# Mutating a minibinder against a Colletotrichum hydrophobin

The target is a hydrophobin from Colletotrichum.

Target sequence: MKFTAIIAAVFTIALSVKAADRVQCAGTIDTAPNKGRYEPSGSLTANLTQVACKSGNIDGALKGNQKCCISNDKGAFGAACTAAKFPSQFASGFKATFQPC

Starting binder sequence: GYEFTREELLTYFRNKFELYLQQYKNEPTEENREELEEAVDNILRAAKEYLGGRFEEKFREMKERFRKEMGKKAKEQFLAELEAILQ

Modelled complex:
Amino acid sequence: MKFTAIIAAVFTIALSVKAADRVQCAGTIDTAPNKGRYEPSGSLTANLTQVACKSGNIDGALKGNQKCCISNDKGAFGAACTAAKFPSQFASGFKATFQPC
Amino acid sequence: GYEFTREELLTYFRNKFELYLQQYKNEPTEENREELEEAVDNILRAAKEYLGGRFEEKFREMKERFRKEMGKKAKEQFLAELEAILQ
């Protein structure tokens, strides 16, 4: 019974868990010549991704421009990414870009 | 939006790879090497997820080759193979 219950719980989790989407809210340069490239320090991407990751979990092993949300709702993450408020040091010249990771 | 295009994936993968490669070339520390290898792993995982499993052997080969050789030739080969798979 105890072993069967553990197997059933693991099996149920595996069967009912949709593959979570790995997504980030990348802080990207919005001015030439480096438009579309990551903000180099990684601080903007880290902040934006953490703020946008409301219905998921941050991959704790990843940081900076690799920071990644394991999201159960990719659409909600994307909306939060678009609406995210920037830290003041990145007030101009950058934008949030919804991307896989 | 919620379905990434092949061009969006290629742009993301190229930008991430080039960022971490440049970081390692500028300062070739063990930490920066590990971050570059992690970036490669994350890029290939994302590519596999969005393209399905038919390229799994190719991705494994790309990862192993890059980890063994991190020079200019390995960079150019990695990006060319990634672009070809996504085209």

All structures here are computed, so every effect on binding is a prediction rather than a measurement.

## Helix 1 and the N-terminal loop

The binder's Lys16, in helix 1, rests against the target's Tyr38 and Gln66. What does K16R do?

Prediction: Affinity decreases, and the starting sequence remains the working design. The variant has no reliably modeled placement on the target. Since arginine keeps the positive charge, charge alone seems not to be enough here.

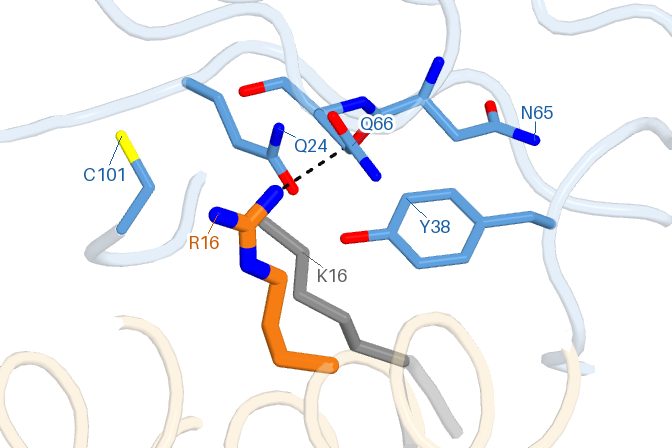
K16R near target Tyr38 and Gln66, with the old side chain in gray, the new one in orange and target residues in blue. Only one of the repeated predictions is pictured each time, with dashes for its possible hydrogen bonds; some don't hold up in repeat predictions, and the text doesn't count them.

Glu18, in binder helix 1, forms a salt bridge with target Arg37. What happens when E18D shortens it?

Prediction: Affinity increases greatly, and E18D enters the working design. Asp18 has no lasting contact with the target, and binder Tyr50 loses its packing against target Pro100. These contact changes do not explain the gain.

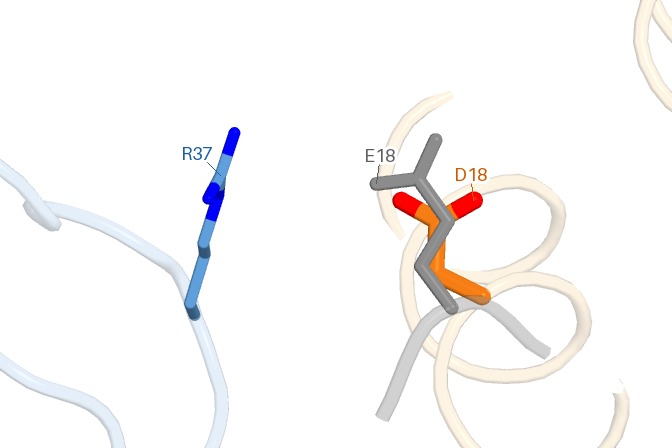
E18D, shown with target Arg37.

Next door, binder Leu19 lies against target Tyr38 and Asn65. How does L19P fare?

Prediction: The variant ranks far worse than the working design, and its position on the target is uncertain. Proline lacks the backbone NH needed for helical hydrogen bonding, so it probably distorts helix 1 as well as removing leucine's packing surface.

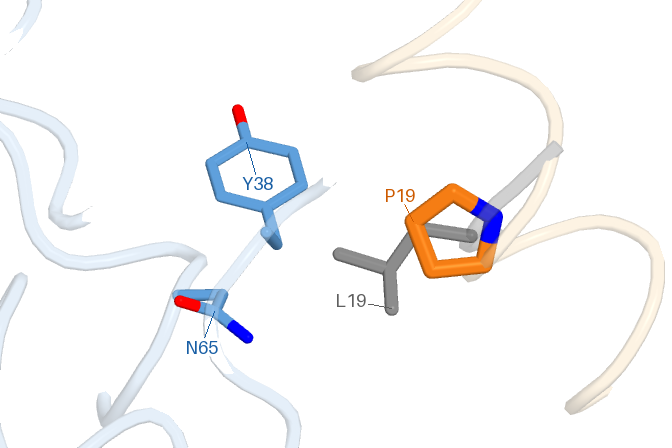
L19P laid onto the earlier design's pose, with target Tyr38 and Asn65.

Phe4, in the binder's N-terminal loop, nestles against target Val23, Phe98, Gln99 and Pro100. What follows from F4E?

Prediction: A much weaker binder is expected, so Phe4 stays. No dependable bound arrangement emerges. This patch of the target is largely nonpolar, and a carboxylate would likely give up water there with little in return.

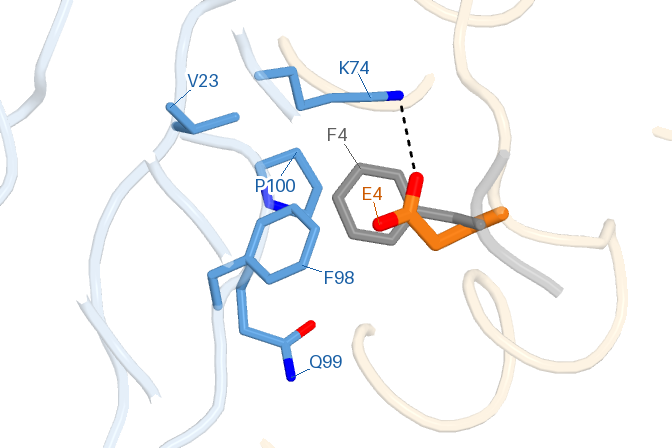
F4E, with target Val23, Phe98, Gln99 and Pro100.

In the working design, binder Lys16 only grazes target Tyr38 and Cys101. What is the effect of K16L?

Prediction: Affinity decreases sharply, and the mutation is dropped. Leu16 does pack against target Tyr38, but that contact may not make up for replacing a flexible side chain and its polar tip with a branched hydrocarbon.

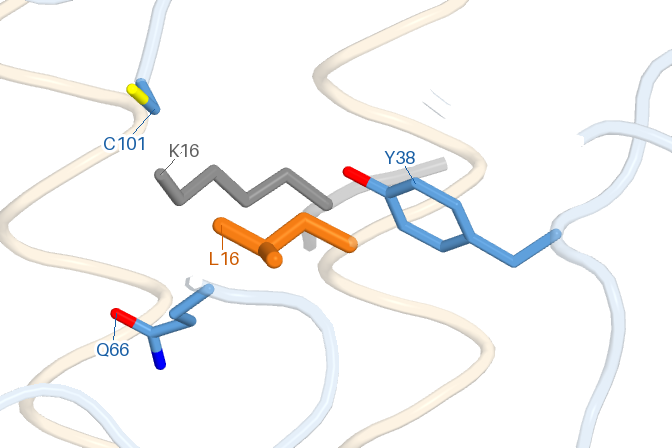
K16L, with target Tyr38, Gln66 and Cys101.

F4I puts an aliphatic side chain where the binder's ring meets target Val23, Phe98, Gln99 and Pro100. How does this step turn out?

Prediction: By the model, the variant is far less likely to bind. Ile4 merely brushes target Gln99 and Pro100, and binder Tyr2 loses its backbone hydrogen bond to target Lys74. The broad ring of Phe4, which is kept, may both cover the patch and steady the loop.

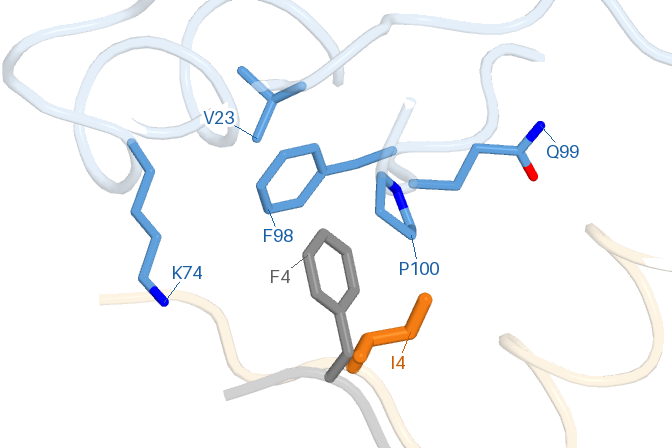
F4I, with target Val23, Lys74, Phe98, Gln99 and Pro100.

What if K16Q replaces binder Lys16, in light contact with target Tyr38 and Cys101, with a neutral amide?

Prediction: Affinity is essentially unchanged, and the working design keeps lysine. Gln16 hydrogen-bonds to target Tyr38 and packs against it, while binder Tyr2 and Glu38 gain packing with target Lys74 and Leu62, respectively. A flexible polar side chain can apparently serve here without a charge.

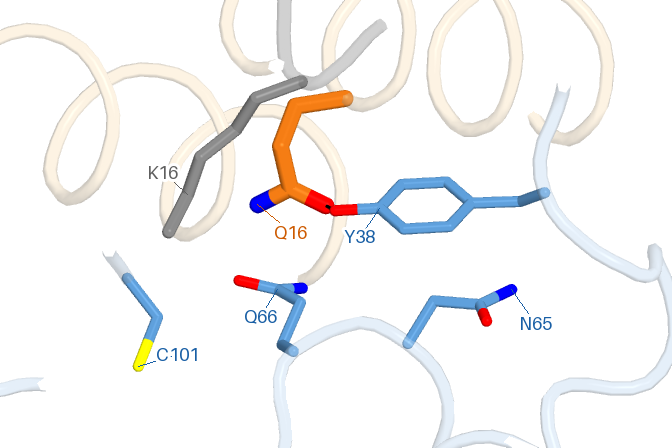
K16Q, with target Tyr38, Asn65, Gln66 and Cys101.

## Helix 4, helix 1 and the loop

Gln77, in binder helix 4, makes no consistent contact with the target. What comes of Q77R?

Prediction: This mutation is expected to enhance affinity, and it joins E18D in the working design. Arg77 has no consistent target contact either, so the interface offers no explanation. An indirect effect on the binder's fold or overall charge is possible.

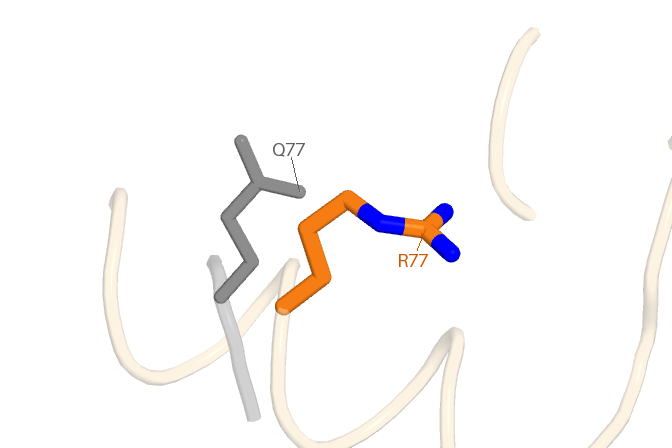
Q77R, with no target residue close enough to be drawn.

Binder Lys16 now forms a hydrogen bond with target Gln66. How does K16H compare?

Prediction: It ranks worse and is set aside. His16 leans on target Tyr38 and lacks the bond to Gln66. Its short, rigid ring may be less able than lysine or glutamine to bring a polar group to a partner.

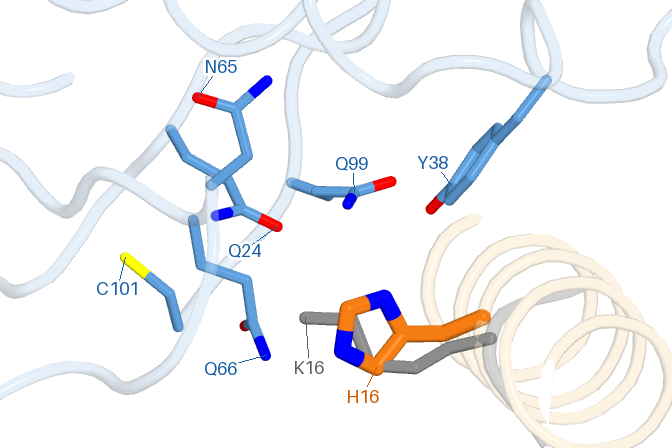
K16H, with target Gln24, Tyr38, Asn65 and Gln66.

Binder Phe4 still covers target Val23, Phe98, Gln99 and Pro100. What does F4I do in a design carrying Q77R?

Prediction: Affinity again decreases steeply, and Phe4 remains. This time the model cannot place the binder with confidence. Together with F4E, the two isoleucine steps suggest that this site needs the ring's size and shape as well as its nonpolar character.

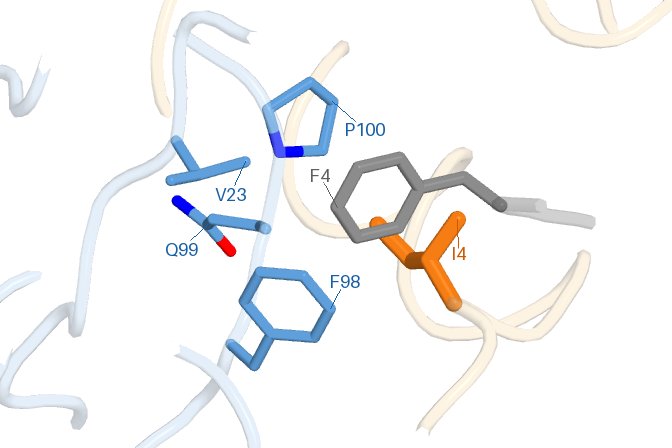
F4I, with target Val23, Phe98, Gln99 and Pro100.

## Helices 1 and 2 around target Leu62, Gln66 and Pro100

Ala39, in binder helix 2, makes only glancing contact with target Gln66. What happens with the much larger side chain of A39Y?

Prediction: The mutation is expected to reduce affinity greatly and is not kept. Tyr39 hydrogen-bonds to the backbone of target Cys101, and binder Tyr2 gains packing with target Lys74, but binder Leu9 comes away from target Pro100. The ring may disturb the surrounding fit at a cost that the new bond cannot repay.

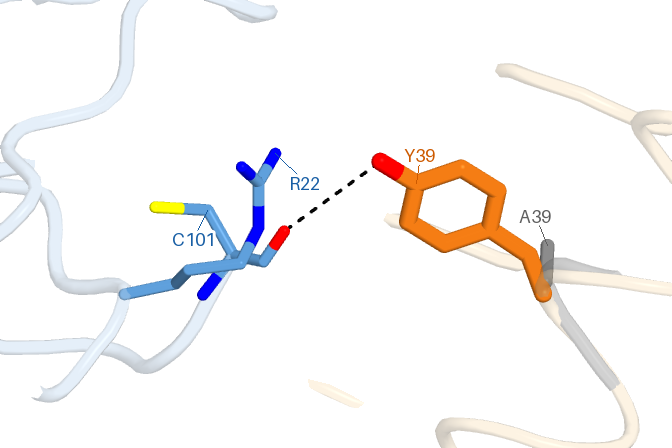
A39Y, with the old binder laid onto the new pose and target Arg22 and Cys101 drawn.

Further along helix 2, binder Ala46 sits against target Pro100. Where does A46F lead?

Prediction: This variant is much less likely to bind, by the model, so alanine stays. The binder shifts, Phe46 finds no stable target contact, and binder Phe4 loses touch with target Val23. The space beside Pro100 probably fits a methyl group but not a phenyl ring.

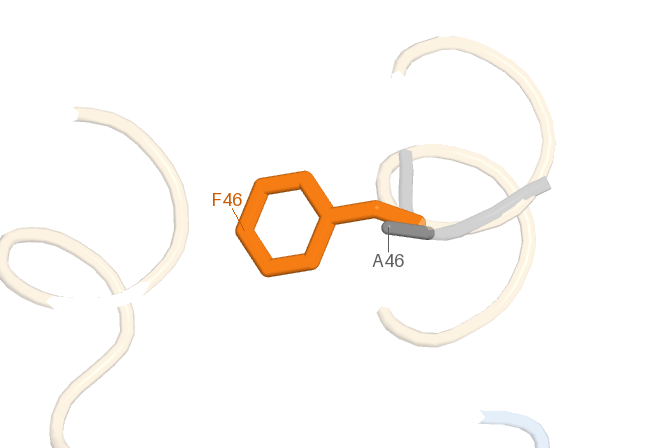
A46F, with the old binder laid onto the new pose and no target residue near enough to be drawn.

Binder Glu38, also in helix 2, lies against target Leu62. What does E38W bring?

Prediction: Affinity decreases by a wide margin, and Glu38 is retained. Trp38 touches the same leucine, so the contacts do not account for the loss. Tryptophan's bulk or the removal of the negative charge could be responsible.

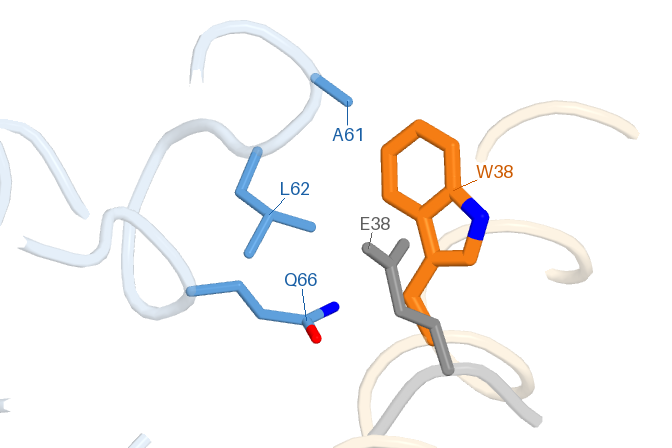
E38W, with target Ala61, Leu62 and Gln66.

Leu9, in binder helix 1, presses against target Pro100. How does the design respond to L9K?

Prediction: It ranks far worse, and leucine stays. The modeled complex is too uncertain to show new contacts. Lysine likely brings a charge into the nonpolar cluster that binder Phe4, Leu9 and Ala46 form around that proline.

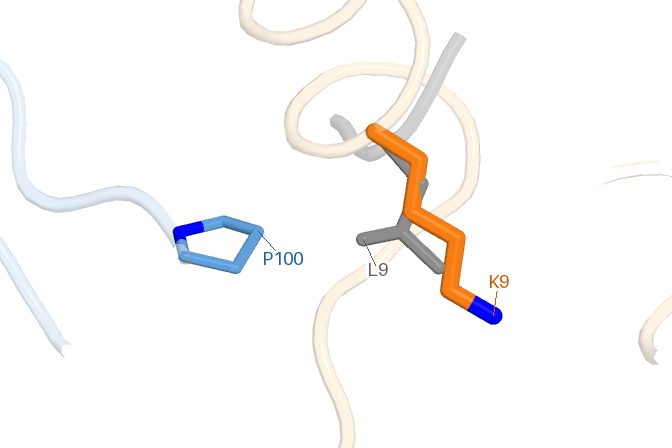
L9K, shown with target Pro100.

## Helix 2 beside target Arg22 and Cys101

Asn42, in binder helix 2, hydrogen-bonds to target Gln66 and touches Cys101. What results when N42Q lengthens it by one methylene?

Prediction: A stronger binder is expected, and N42Q is carried forward. Gln42 bonds to the backbone of target Gln66 and still touches Cys101. New hydrogen bonds link binder Tyr12 and Arg45 to the backbones of target Pro100 and Cys101, respectively, and binder Lys16 to target Gln24, although binder Phe4 leaves target Val23. The longer amide may let both helices settle into a better polar fit.

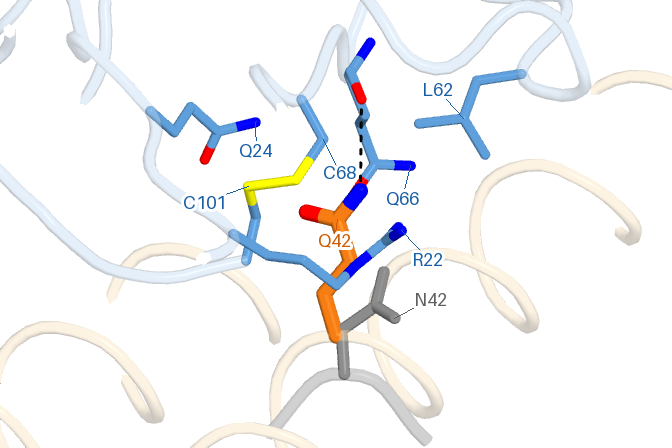
N42Q, with target Arg22, Gln24, Gln66 and Cys101.

Binder Gln42 now reaches the backbone of target Gln66 while resting on Cys101. What does Q42S change?

Prediction: Affinity decreases, so the working design keeps glutamine. Ser42 hydrogen-bonds to the backbone of target Cys101 instead. Binder Lys16 loses its bond to target Gln24, and binder Glu38 its packing against target Gln66. Serine is probably too short to support the same network.

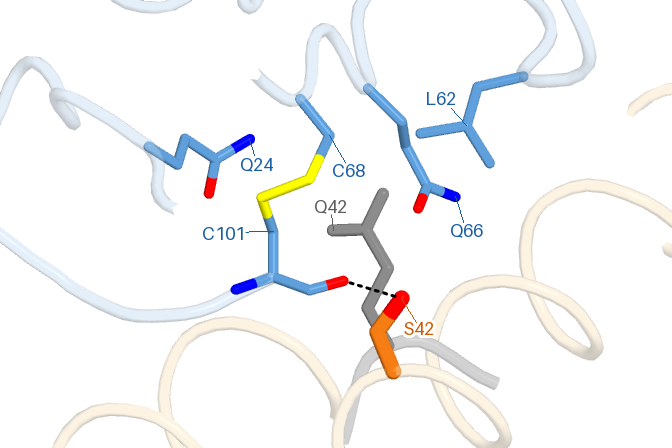
Q42S, with target Gln24, Leu62, Gln66 and Cys101.

Arg45, in binder helix 2, lies against the like-charged target Arg22 and hydrogen-bonds to the backbone of Cys101. What happens when R45E reverses its charge?

Prediction: The reversal is expected to reduce affinity severely and is discarded. Glu45 holds no steady contact with the target, though binder Phe4 regains target Val23. No salt bridge to Arg22 appears, and arginine's reach and hydrogen bond seem to outweigh any repulsion.

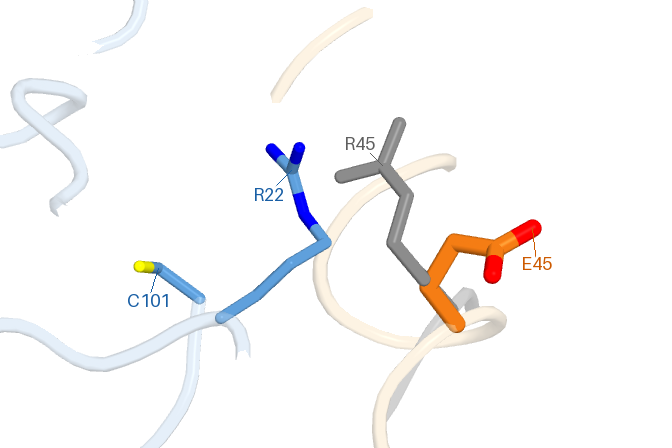
R45E, with target Arg22 and Cys101.

R45Q puts a neutral side chain where binder Arg45 meets target Arg22 and the Cys101 backbone. How does this step fare?

Prediction: This too is expected to be a much weaker binder, and Arg45 stays. Gln45 only skims target Arg22 and lacks the bond to Cys101, while binder Phe4 again picks up target Val23. With acidic and neutral replacements both losing, the likely cause is the absence of arginine's long side chain and guanidinium group.

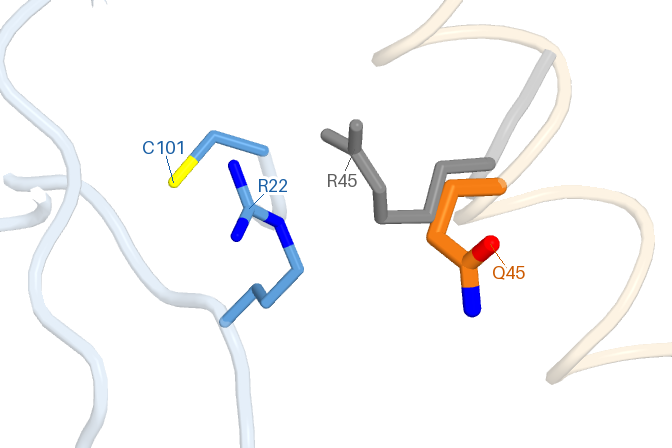
R45Q, with target Arg22 and Cys101.

## The whole interface

The best design overall carries E18D, Q77R and N42Q. Its predicted affinity is far higher than that of the starting binder, and its interface is modeled with confidence.

Final binder sequence: GYEFTREELLTYFRNKFDLYLQQYKNEPTEENREELEEAVDQILRAAKEYLGGRFEEKFREMKERFRKEMGKKAKERFLAELEAILQ

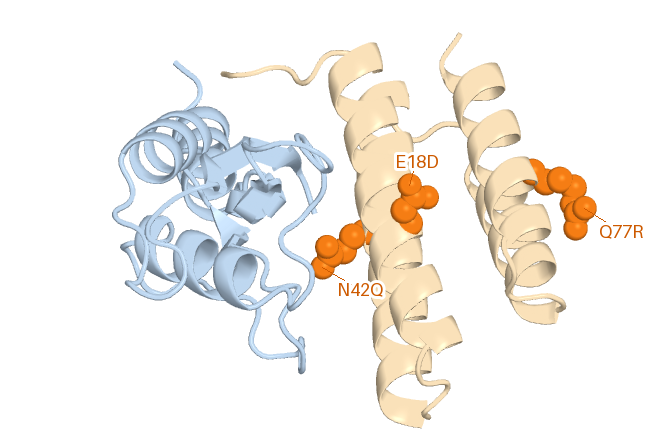
The final complex, with the target in pale blue, the binder in pale orange and side chains that differ from the start as orange spheres.

What does this target want from a binder?

The predictions favor a close nonpolar fit around the target's Phe98, Gln99 and Pro100. On the binder, that means an aromatic ring at position 4, a hydrophobic leucine at 9 and a small alanine at 46. Binder Tyr2 and Tyr12 add packing and hydrogen bonds involving backbone atoms, although no step tests them.

Around the target's Tyr38, Gln66 and Cys101, the predictions favor polar side chains with enough reach: lysine or glutamine at binder position 16, glutamine at 42 and arginine at 45, even beside the target's Arg22. They also favor keeping binder Leu19, Glu38 and Ala39, each tested against a single alternative. Binder Asp18 and Arg77 are preferred for reasons the contacts do not reveal.

The changes to avoid, by the model, are charges in the nonpolar cluster, isoleucine in place of the ring at 4, proline within helix 1, large aromatics at 38, 39 or 46, and shorter side chains at 42 or 45. Arginine, histidine and especially leucine are disfavored at 16. A new contact alone is a poor guide, since several variants gain one and still rank far worse.